Researcher: The target is a PTS EIIA type-2 domain-containing protein from Succinivibrionaceae: MKILPKTLILSPLFCFSKKRLFEEIAETASQELSIPQEKLIKSLDNREKLGSTILFDGIALPHAAINSEENKSCAILSILNKPISFNSIDATPQHIDIAFAFFISKDQKYSDVEMMLKKLSQILSSSDLLNAMRLARNEINKLNQIINKIDDMLSKEDPKPDTEEQGIDEKSIEE

The starting binder is a nanobody, numbered sequentially along its chain: EVQLVESGGGVVQPGGSLRLSCVASRIDVSEYSLAWYRQTPGNQRDWLATIKSDGTINYADSVKGRFTVSRDNAKNTVYLQMNSLRPEDTALYYCRDTLFLYWGQGTLVTVSS

The two are predicted to dock like this:
């Protein structure tokens, strides 16, 4: 069972500002979700007004709730050719070269979305996956493999020391 | 309700040191990425440092070598050790998680001769 929504890849992405980044992300998501691009840009901007979605290590996780047909959600993984300034209302700009954006159907429980984003942050902090993405910027098949690895890790219980048993032991975390 | 509470601010002379604390409740600091920011009047908050859930730390260039972040999981606390303080470090200092918009109320640091 997949935890990530359908994930589309923009890599390498050539853009030079946060505005252009959001336009590219929203154009791609608009085609997948059948939602006008301008509505998707506005949803991302409305979330950013509450606080920057920069995580660490040059990655941001832009995200927004959407009203989609058939409760569709999607993600857009963008790997930039060069870092850009990621302007935010609550803090001075930091630079990013990866944006992993999420458009989540409003029918999903907020607690499930929050848990996914928390686990994703933990996965990205304790692994070299971001650097693997950068090395694979021109290699779509490797990027898809990295996305599948992340999805698999999201579907499992947390590893030590915070792992709680739900019928899965530590030997089954990684193949 | 999640709370982040900063403390340890005060008045110090240039060249001095202070250690700030950020105590969390209702979240486990080891599961979150937490960041330190500072804000001067009339300006946006400046990012200073982020401690990731695995304990590794990123610093802004402006504070590398002078500021150090650490974490004590048993006390559910993140620290900012500030050394070689300068008048331009005078600010209100905040801690925050990176994604879920939990902010502290801030602790004031004044560096004056």
């Amino acid at each position: 069972m997949k935890i990530l929504p359908k994930t589309l890849i923009l890599s390498p992405l050539f853009c030079f500002s946060k505005k252009r980044l959001f336009e590219e992300i929203a154009e791609t998501a608009s085609q997948e979700l059948s939602i006008p691009q301008e509505k998707l840009i506005k949803s991302l901007d409305n979330r950013e007004k509450l606080g920057s979605t920069i995580l660490f290590d040059g990655i941001a996780l832009p995200h927004a709730a959407i009203n989609s047909e058939e409760n569709k959600s999607c993600a857009i993984l963008s790997i930039l050719n060069k870092p850009i300034s990621f302007n935010s209302i609550d803090a001075t700009p930091q630079h990013i070269d990866i944006a992993f954006a999420f458009f989540i159907s409003k029918d999903q429980k907020y607690s499930d979305v929050e848990m996914m984003l928390k686990k994703l942050s933990q996965i990205l902090s304790s692994s070299d996956l971001l650097n693997a993405m950068r090395l694979a910027r021109n290699e779509i098949n490797k990027l898809n493999q990295i996305i599948n690895k992340i999805d698999d890790m999201l579907s499992k219980e947390d590893p030590k020391p915070d792992t709680e048993e739900q019928g899965i032991d530590e030997k089954s975390i990684e193949e | 309700e999640v709370q982040l509470v900063e403390s340890g601010g005060g008045v110090v002379q240039p060249g001095g040191s202070l250690r700030l604390s950020c105590v969390a409740s209702r979240i486990d600091v080891s599961e979150y990425s937490l960041a330190w920011y500072r804000q001067t009047p009339g300006n946006q908050r400046d990012w200073l440092a982020t401690i990731k859930s695995d304990g590794t730390i990123n610093y802004a260039d402006s504070v590398k070598g002078r500021f150090t972040v650490s974490r004590d999981n048993a006390k559910n606390t993140v620290y900012l050790q500030m050394n070689s303080l300068r008048p331009e470090d005078t600010a209100l200092y905040y801690c925050r998680d990176t994604l879920f918009l939990y902010w502290g109320q801030g602790t004031l640091v004044t560096v004056s001769s």

Modeller: The structures and binding effects, however plausible, are computed rather than measured.

Researcher: The binder's Tyr32 rests against target Lys118, and its Tyr102 hydrogen-bonds to target Glu114. Do Tyr32Arg and Tyr102Val make it bind better?

Modeller: No, it is predicted to bind far worse, so the starting design remains the parent sequence. No reliable binding pose emerges. Arginine may repel target Lys118, and valine cannot supply that hydrogen bond.

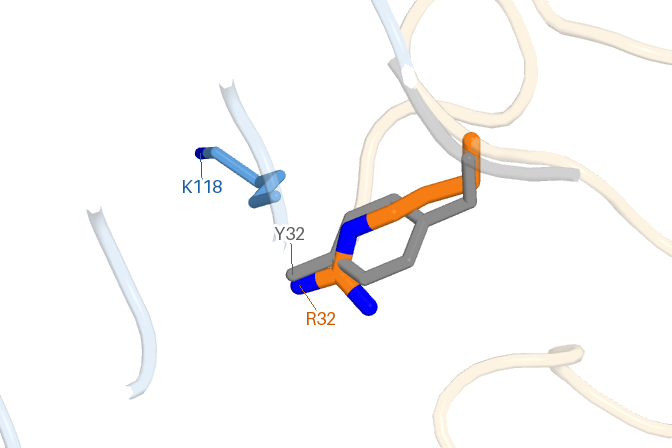
Tyr32Arg is overlaid on the parent pose near target Lys118, with the old side chain gray, the new one orange and the target blue. The close-ups each come from a single predicted structure, whose polar contacts are dashed; some don't hold up in repeat predictions, and the text doesn't count them.

Researcher: Binder Phe100 touches target Glu114, Leu117 and Lys118, while binder Leu101 touches target Arg47, Leu50 and Gly51. After Phe100Gly and Leu101Ile, how well does it bind?

Modeller: Much less well, by prediction, so neither change stays. Its placement is uncertain, perhaps because glycine removes a broad ring and loosens the CDR3 loop.

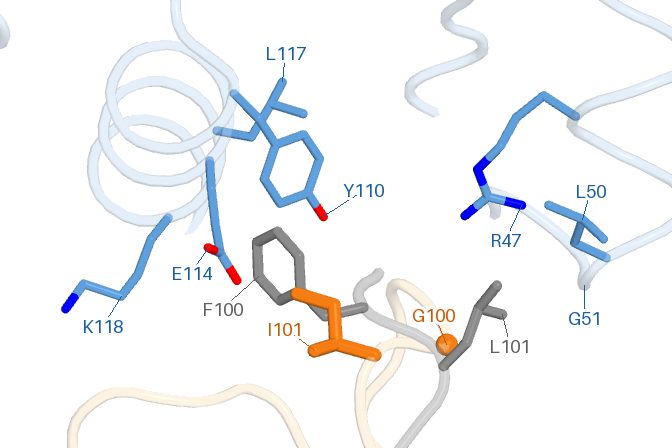
Phe100Gly and Leu101Ile are overlaid on the parent pose near target Arg47, Leu50, Glu114 and Leu117.

Researcher: Binder Ser33 touches target Phe56. Binder Arg96 forms a salt bridge with target Asp90 and a hydrogen bond to the target's Ser52 backbone. Do Ser33His and Arg96Lys tend to improve or spoil binding?

Modeller: They tend to improve predicted binding, and both enter the parent sequence. His33 keeps the contact with target Phe56 and hydrogen-bonds to the side chain and backbone of target Ser121, while Lys96 only grazes target Asp90. Binder Lys52 gains a hydrogen bond to target Ser125 as binder Ser53 loses one. Histidine's polar ring may explain the gain, but the changes come together.

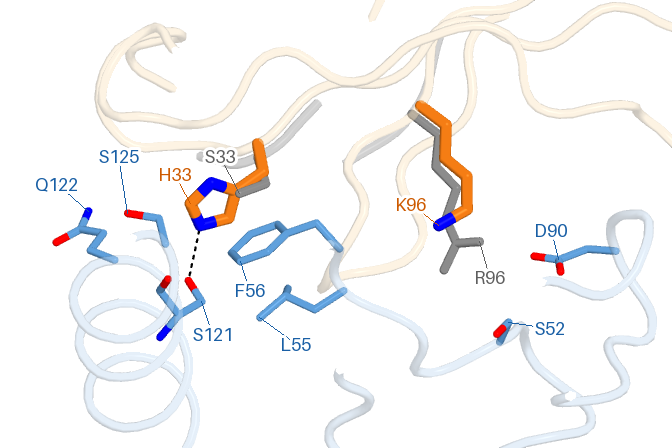
Ser33His and Arg96Lys appear with target Ser52, Phe56, Asp90 and Ser121.

Researcher: Binder His33 now engages target Phe56 and Ser121, and binder Leu99 sits against target Leu55 and Leu117. Do His33Phe and Leu99Asn leave binding unchanged?

Modeller: No, computed binding drops sharply, and the parent sequence stands. There is no dependable pose. Phenylalanine cannot make histidine's hydrogen bonds, and polar asparagine probably suits the target's leucines poorly.

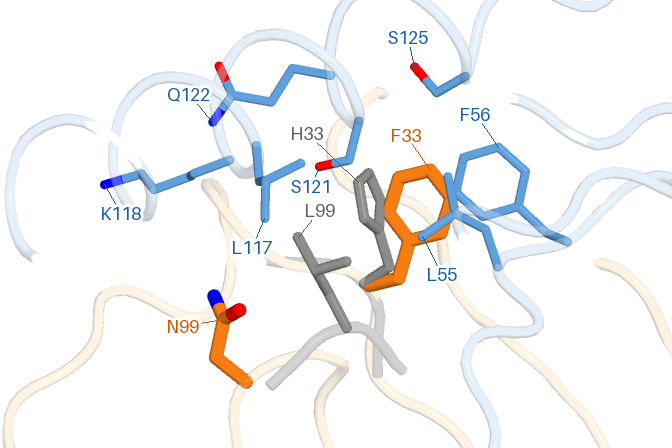
His33Phe and Leu99Asn are overlaid on the parent pose near target Leu55, Phe56, Leu117 and Ser121.

Researcher: Binder Lys52 touches target Phe56, pairs with target Asp57 and hydrogen-bonds to the backbone of target Ser125, a residue binder Asp54 just brushes. What happens with Lys52Ser and Asp54Gln?

Modeller: Predicted binding decreases greatly, so both are dropped. The binder finds no convincing position, plausibly because short, neutral serine cannot replace lysine's reach and salt bridge.

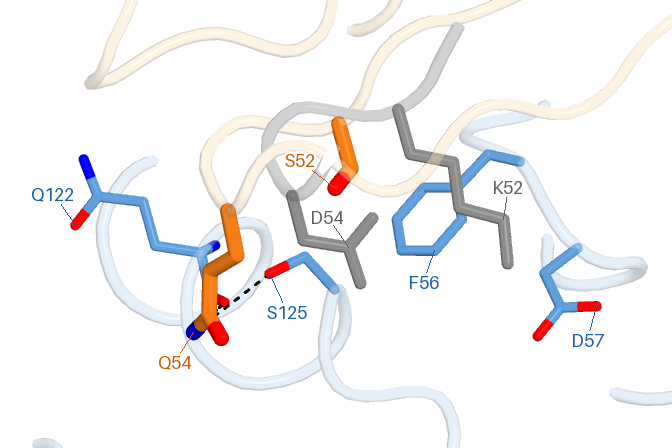
Lys52Ser and Asp54Gln appear with target Phe56, Asp57 and Ser125.

Researcher: Lys52Trp replaces that same partner of target Asp57, and Phe100Asp replaces the ring against target Glu114, Leu117 and Lys118. Can this design out-bind the parent sequence?

Modeller: No, it is predicted to fall far short and is set aside. Its contacts are unresolved, but tryptophan cannot form the salt bridge, and aspartate may repel target Glu114.

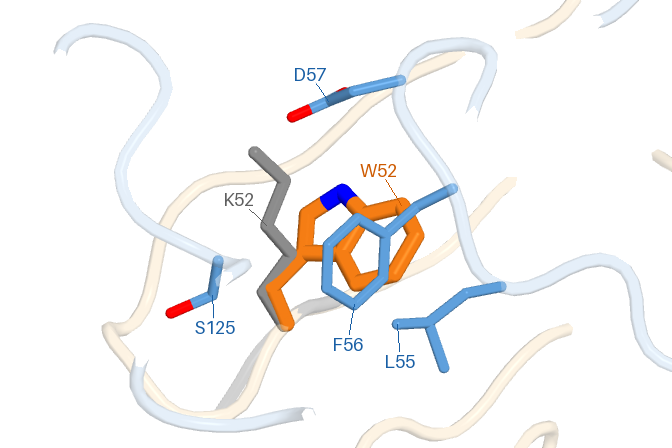
Lys52Trp is overlaid on the parent pose near target Phe56, Asp57 and Ser125.

Researcher: Binder Tyr32 leans on target Lys118, and binder Leu99 on target Leu55 and Leu117. Do Tyr32Met and Leu99Gly strengthen binding?

Modeller: No, modelled binding is far worse, and neither is kept. No clear pose forms. Glycine would leave the target's leucines uncovered, a likely cost.

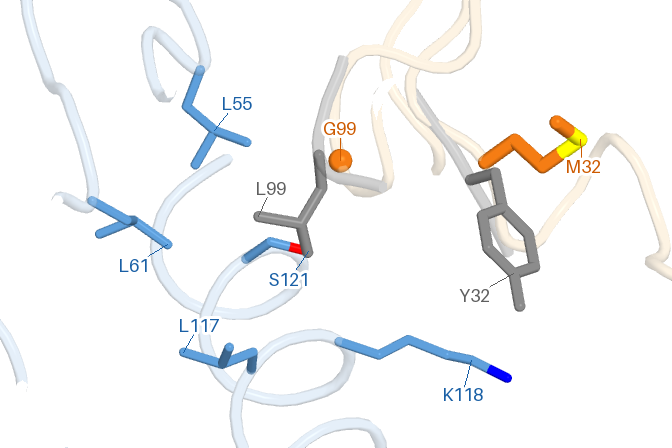
Tyr32Met and Leu99Gly are overlaid on the parent pose near target Leu55, Leu117 and Lys118.

Researcher: Tyr32Trp and Leu99Ile alter those same contacts with the target's lysine and leucines. How well does that design bind?

Modeller: Probably much less well, according to the prediction, so the parent sequence holds. Without a trustworthy pose, the cause is unclear. Isoleucine branches closer to the backbone than leucine and may fit badly, or tryptophan may be too bulky.

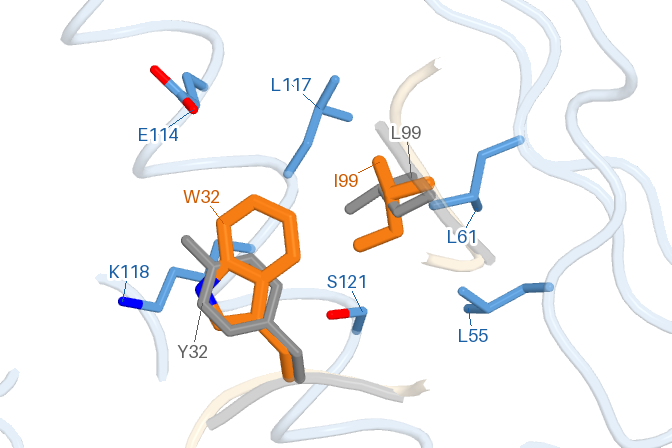
Tyr32Trp and Leu99Ile appear with target Leu55, Leu117 and Lys118.

Researcher: Binder Leu99 covers target Leu55 and Leu117, and binder Leu101 meets target Arg47, Leu50 and Gly51. Do Leu99Gly and Leu101Tyr improve or spoil binding?

Modeller: They are expected to spoil it badly and are discarded. The binder cannot be placed reliably. Losing Leu99's hydrophobic contact is again a plausible cause, though tyrosine could also crowd the site.

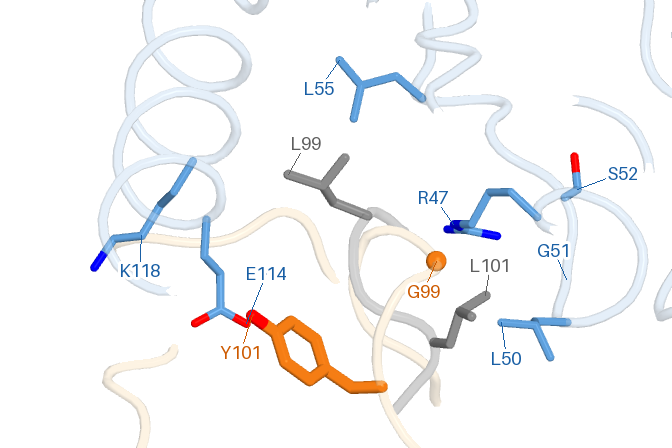
Leu99Gly and Leu101Tyr are overlaid on the parent pose near target Arg47, Leu50, Gly51 and Leu55.

Researcher: Binder His33 meets target Phe56 and Ser121, and binder Phe100 meets target Glu114, Leu117 and Lys118. Do His33Ser and Phe100Trp leave binding unchanged?

Modeller: No, predicted binding goes down steeply, and neither carries forward. The binder shifts: its Ser33 keeps only target Phe56, its Trp100 keeps target Glu114 and Leu117, and its Leu99 leaves target Leu55. The lost hydrogen bonds and the larger ring may both contribute.

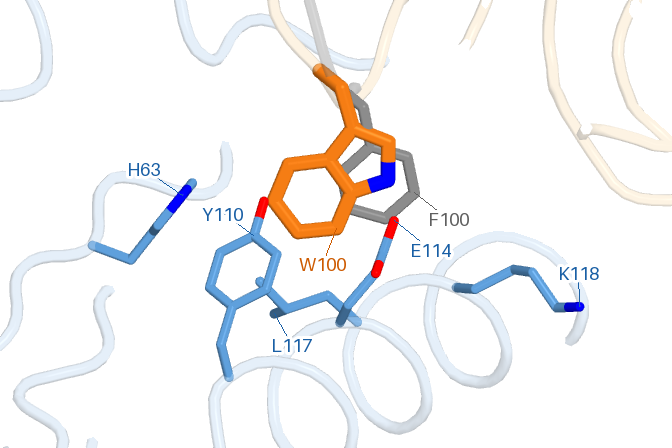
Phe100Trp appears with target His63, Tyr110, Glu114, Leu117 and Lys118.

Researcher: Binder Tyr32 lies against target Lys118, while binder Tyr102 now hardly reaches target Glu114. What happens with Tyr32Ser and Tyr102Ser?

Modeller: Computed binding stays about level, and the parent sequence is retained. Neither serine makes a lasting contact. Binder Glu31 and Phe100 stop packing against target Lys118, while binder Lys52 gains packing against target Asp57. Both tyrosines appear dispensable, so earlier losses probably reflect the particular replacements or the accompanying Leu99 changes.

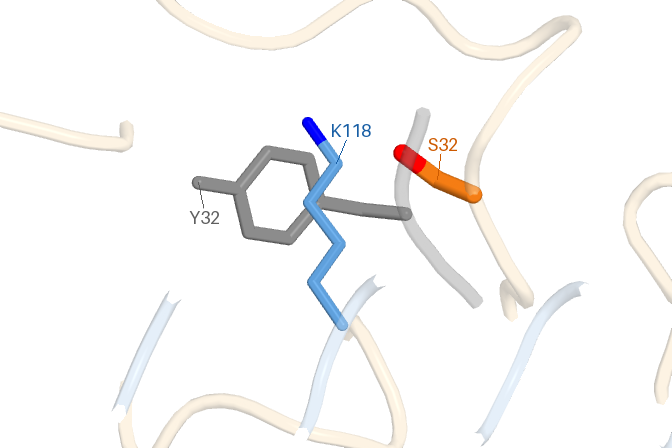
Tyr32Ser appears with target Lys118.

Researcher: Binder Ser53 skims target Gln122 and Ser125, and binder Leu99 contacts target Leu55 and Leu117. Can Ser53Asn with Leu99Asp out-bind the parent sequence?

Modeller: No, it falls far short in the prediction and is dropped. No credible pose appears, probably because burying a charge against leucines is costly.

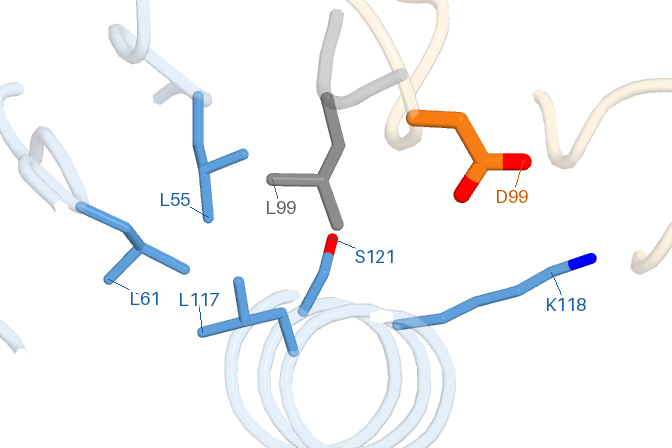
Leu99Asp appears with target Leu55, Leu61 and Leu117.

Researcher: Binder Ile27 has no persistent target contact, and binder Asp54 only brushes target Ser125. Do Ile27Leu and Asp54Asn make it bind better?

Modeller: Yes, predicted binding goes up, and both join the parent sequence. Asn54 settles against target Ser125 and hydrogen-bonds to its backbone, and binder Ser53 regains its bond to that serine. Unlike aspartate, asparagine can donate a hydrogen bond, which may explain the gain. Leu27 makes no steady contact, though an indirect effect is possible.

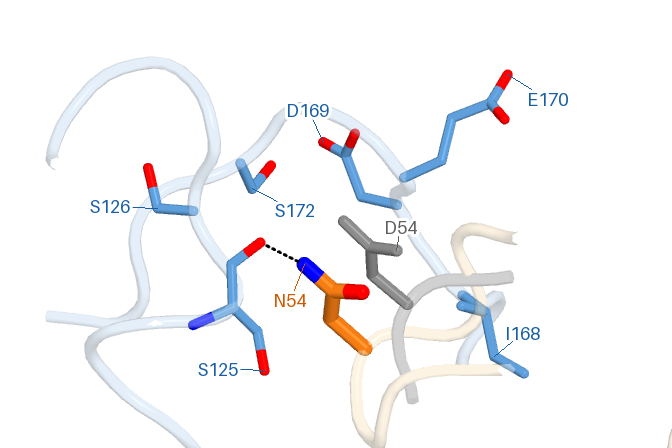
Asp54Asn appears with target Ser125 and Ser126.

Researcher: Binder Phe100 now rests only on target Glu114, and binder Leu101 on target Arg47, Leu50 and Gly51. After Phe100Val and Leu101Asp, how well does it bind?

Modeller: It is expected to bind far less well, so neither stays. The pose is undetermined. Valine may be a poor substitute for a flat ring, and aspartate may be hard to accommodate beside target Leu50.

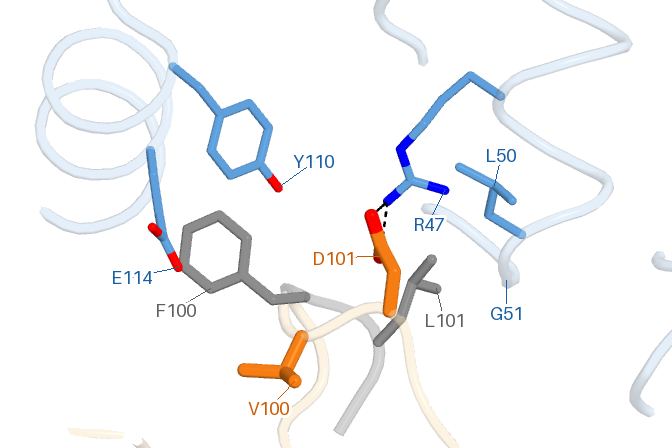
Phe100Val and Leu101Asp appear with target Arg47, Leu50, Gly51 and Glu114.

Researcher: Phe100His and Leu101Gly replace the same ring at target Glu114 and the same leucine at target Arg47, Leu50 and Gly51. Do they tend to improve or spoil binding?

Modeller: They tend to improve modelled binding, and both enter the parent sequence. His100 touches and hydrogen-bonds to target Glu114, while Gly101 has no stable contact. In the binder's framework, Tyr37 gains a hydrogen bond to target Gln94, and Arg45 gains one to the target's Asp90 backbone. Histidine plausibly suits the carboxylate, and glycine may let the binder settle, but neither can be credited alone.

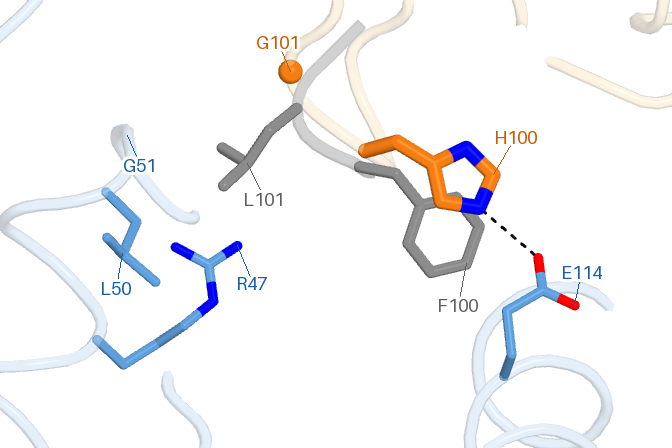
Phe100His and Leu101Gly appear with target Arg47, Leu50, Gly51 and Glu114.

Researcher: Binder Lys52 engages target Phe56, Asp57 and Ser125, and binder Thr56 scarcely reaches that serine. Do Lys52Met and Thr56His leave binding unchanged?

Modeller: No, predicted binding falls heavily, and both are rejected. There is no reliable pose. Methionine approaches lysine's length but lacks its charge, which points to the salt bridge, although histidine may also interfere.

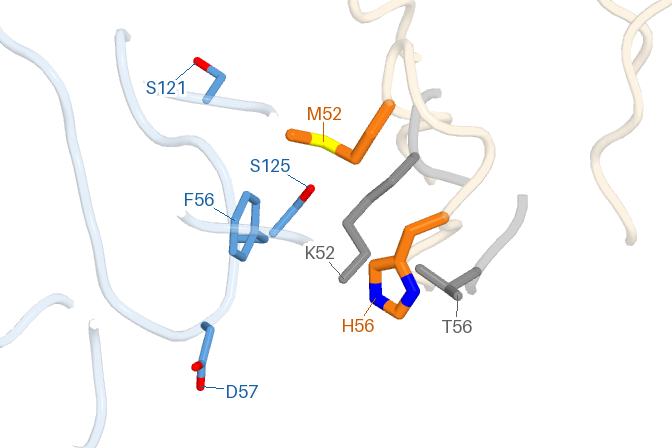
Lys52Met and Thr56His appear with target Phe56, Asp57 and Ser125.

Researcher: Which design is best overall?

Modeller: The one carrying Ile27Leu, Ser33His, Asp54Asn, Arg96Lys, Phe100His and Leu101Gly. It has a confidently modelled interface and is predicted to bind far better than the start.

Its sequence is: EVQLVESGGGVVQPGGSLRLSCVASRLDVSEYHLAWYRQTPGNQRDWLATIKSNGTINYADSVKGRFTVSRDNAKNTVYLQMNSLRPEDTALYYCKDTLHGYWGQGTLVTVSS

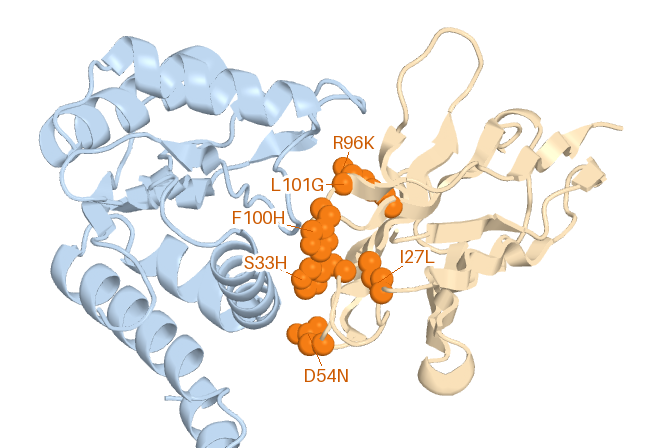
The final complex shows the target in pale blue and the binder in pale orange, with changed side chains as orange spheres.

Researcher: What does this target want from a binder?

Modeller: The predictions favor two binder anchors: hydrophobic Leu99 against target Leu55 and Leu117, and long, positive Lys52 beside target Phe56 and Asp57. Every design replacing either fares far worse, though always with a second change present.

Around them, the predictions favor hydrogen-bonding side chains on the binder: His33 for target Ser121, Ser53 and Asn54 for target Ser125, and His100 for target Glu114. Binder Glu31 and Lys96 supply opposite charges for target Lys118 and Asp90, respectively. The binder's framework also contributes, with Tyr37, Gln44 through Trp47, and Trp103 meeting the target stretch from Ile89 to Gln94.

The binder's tyrosines at 32 and 102 seem optional, and its position 101 can be glycine, at least beside His100. The predictions favor avoiding a neutral residue at binder position 52, a tiny, polar or differently branched one at 99, and a ringless or oversized one at 100.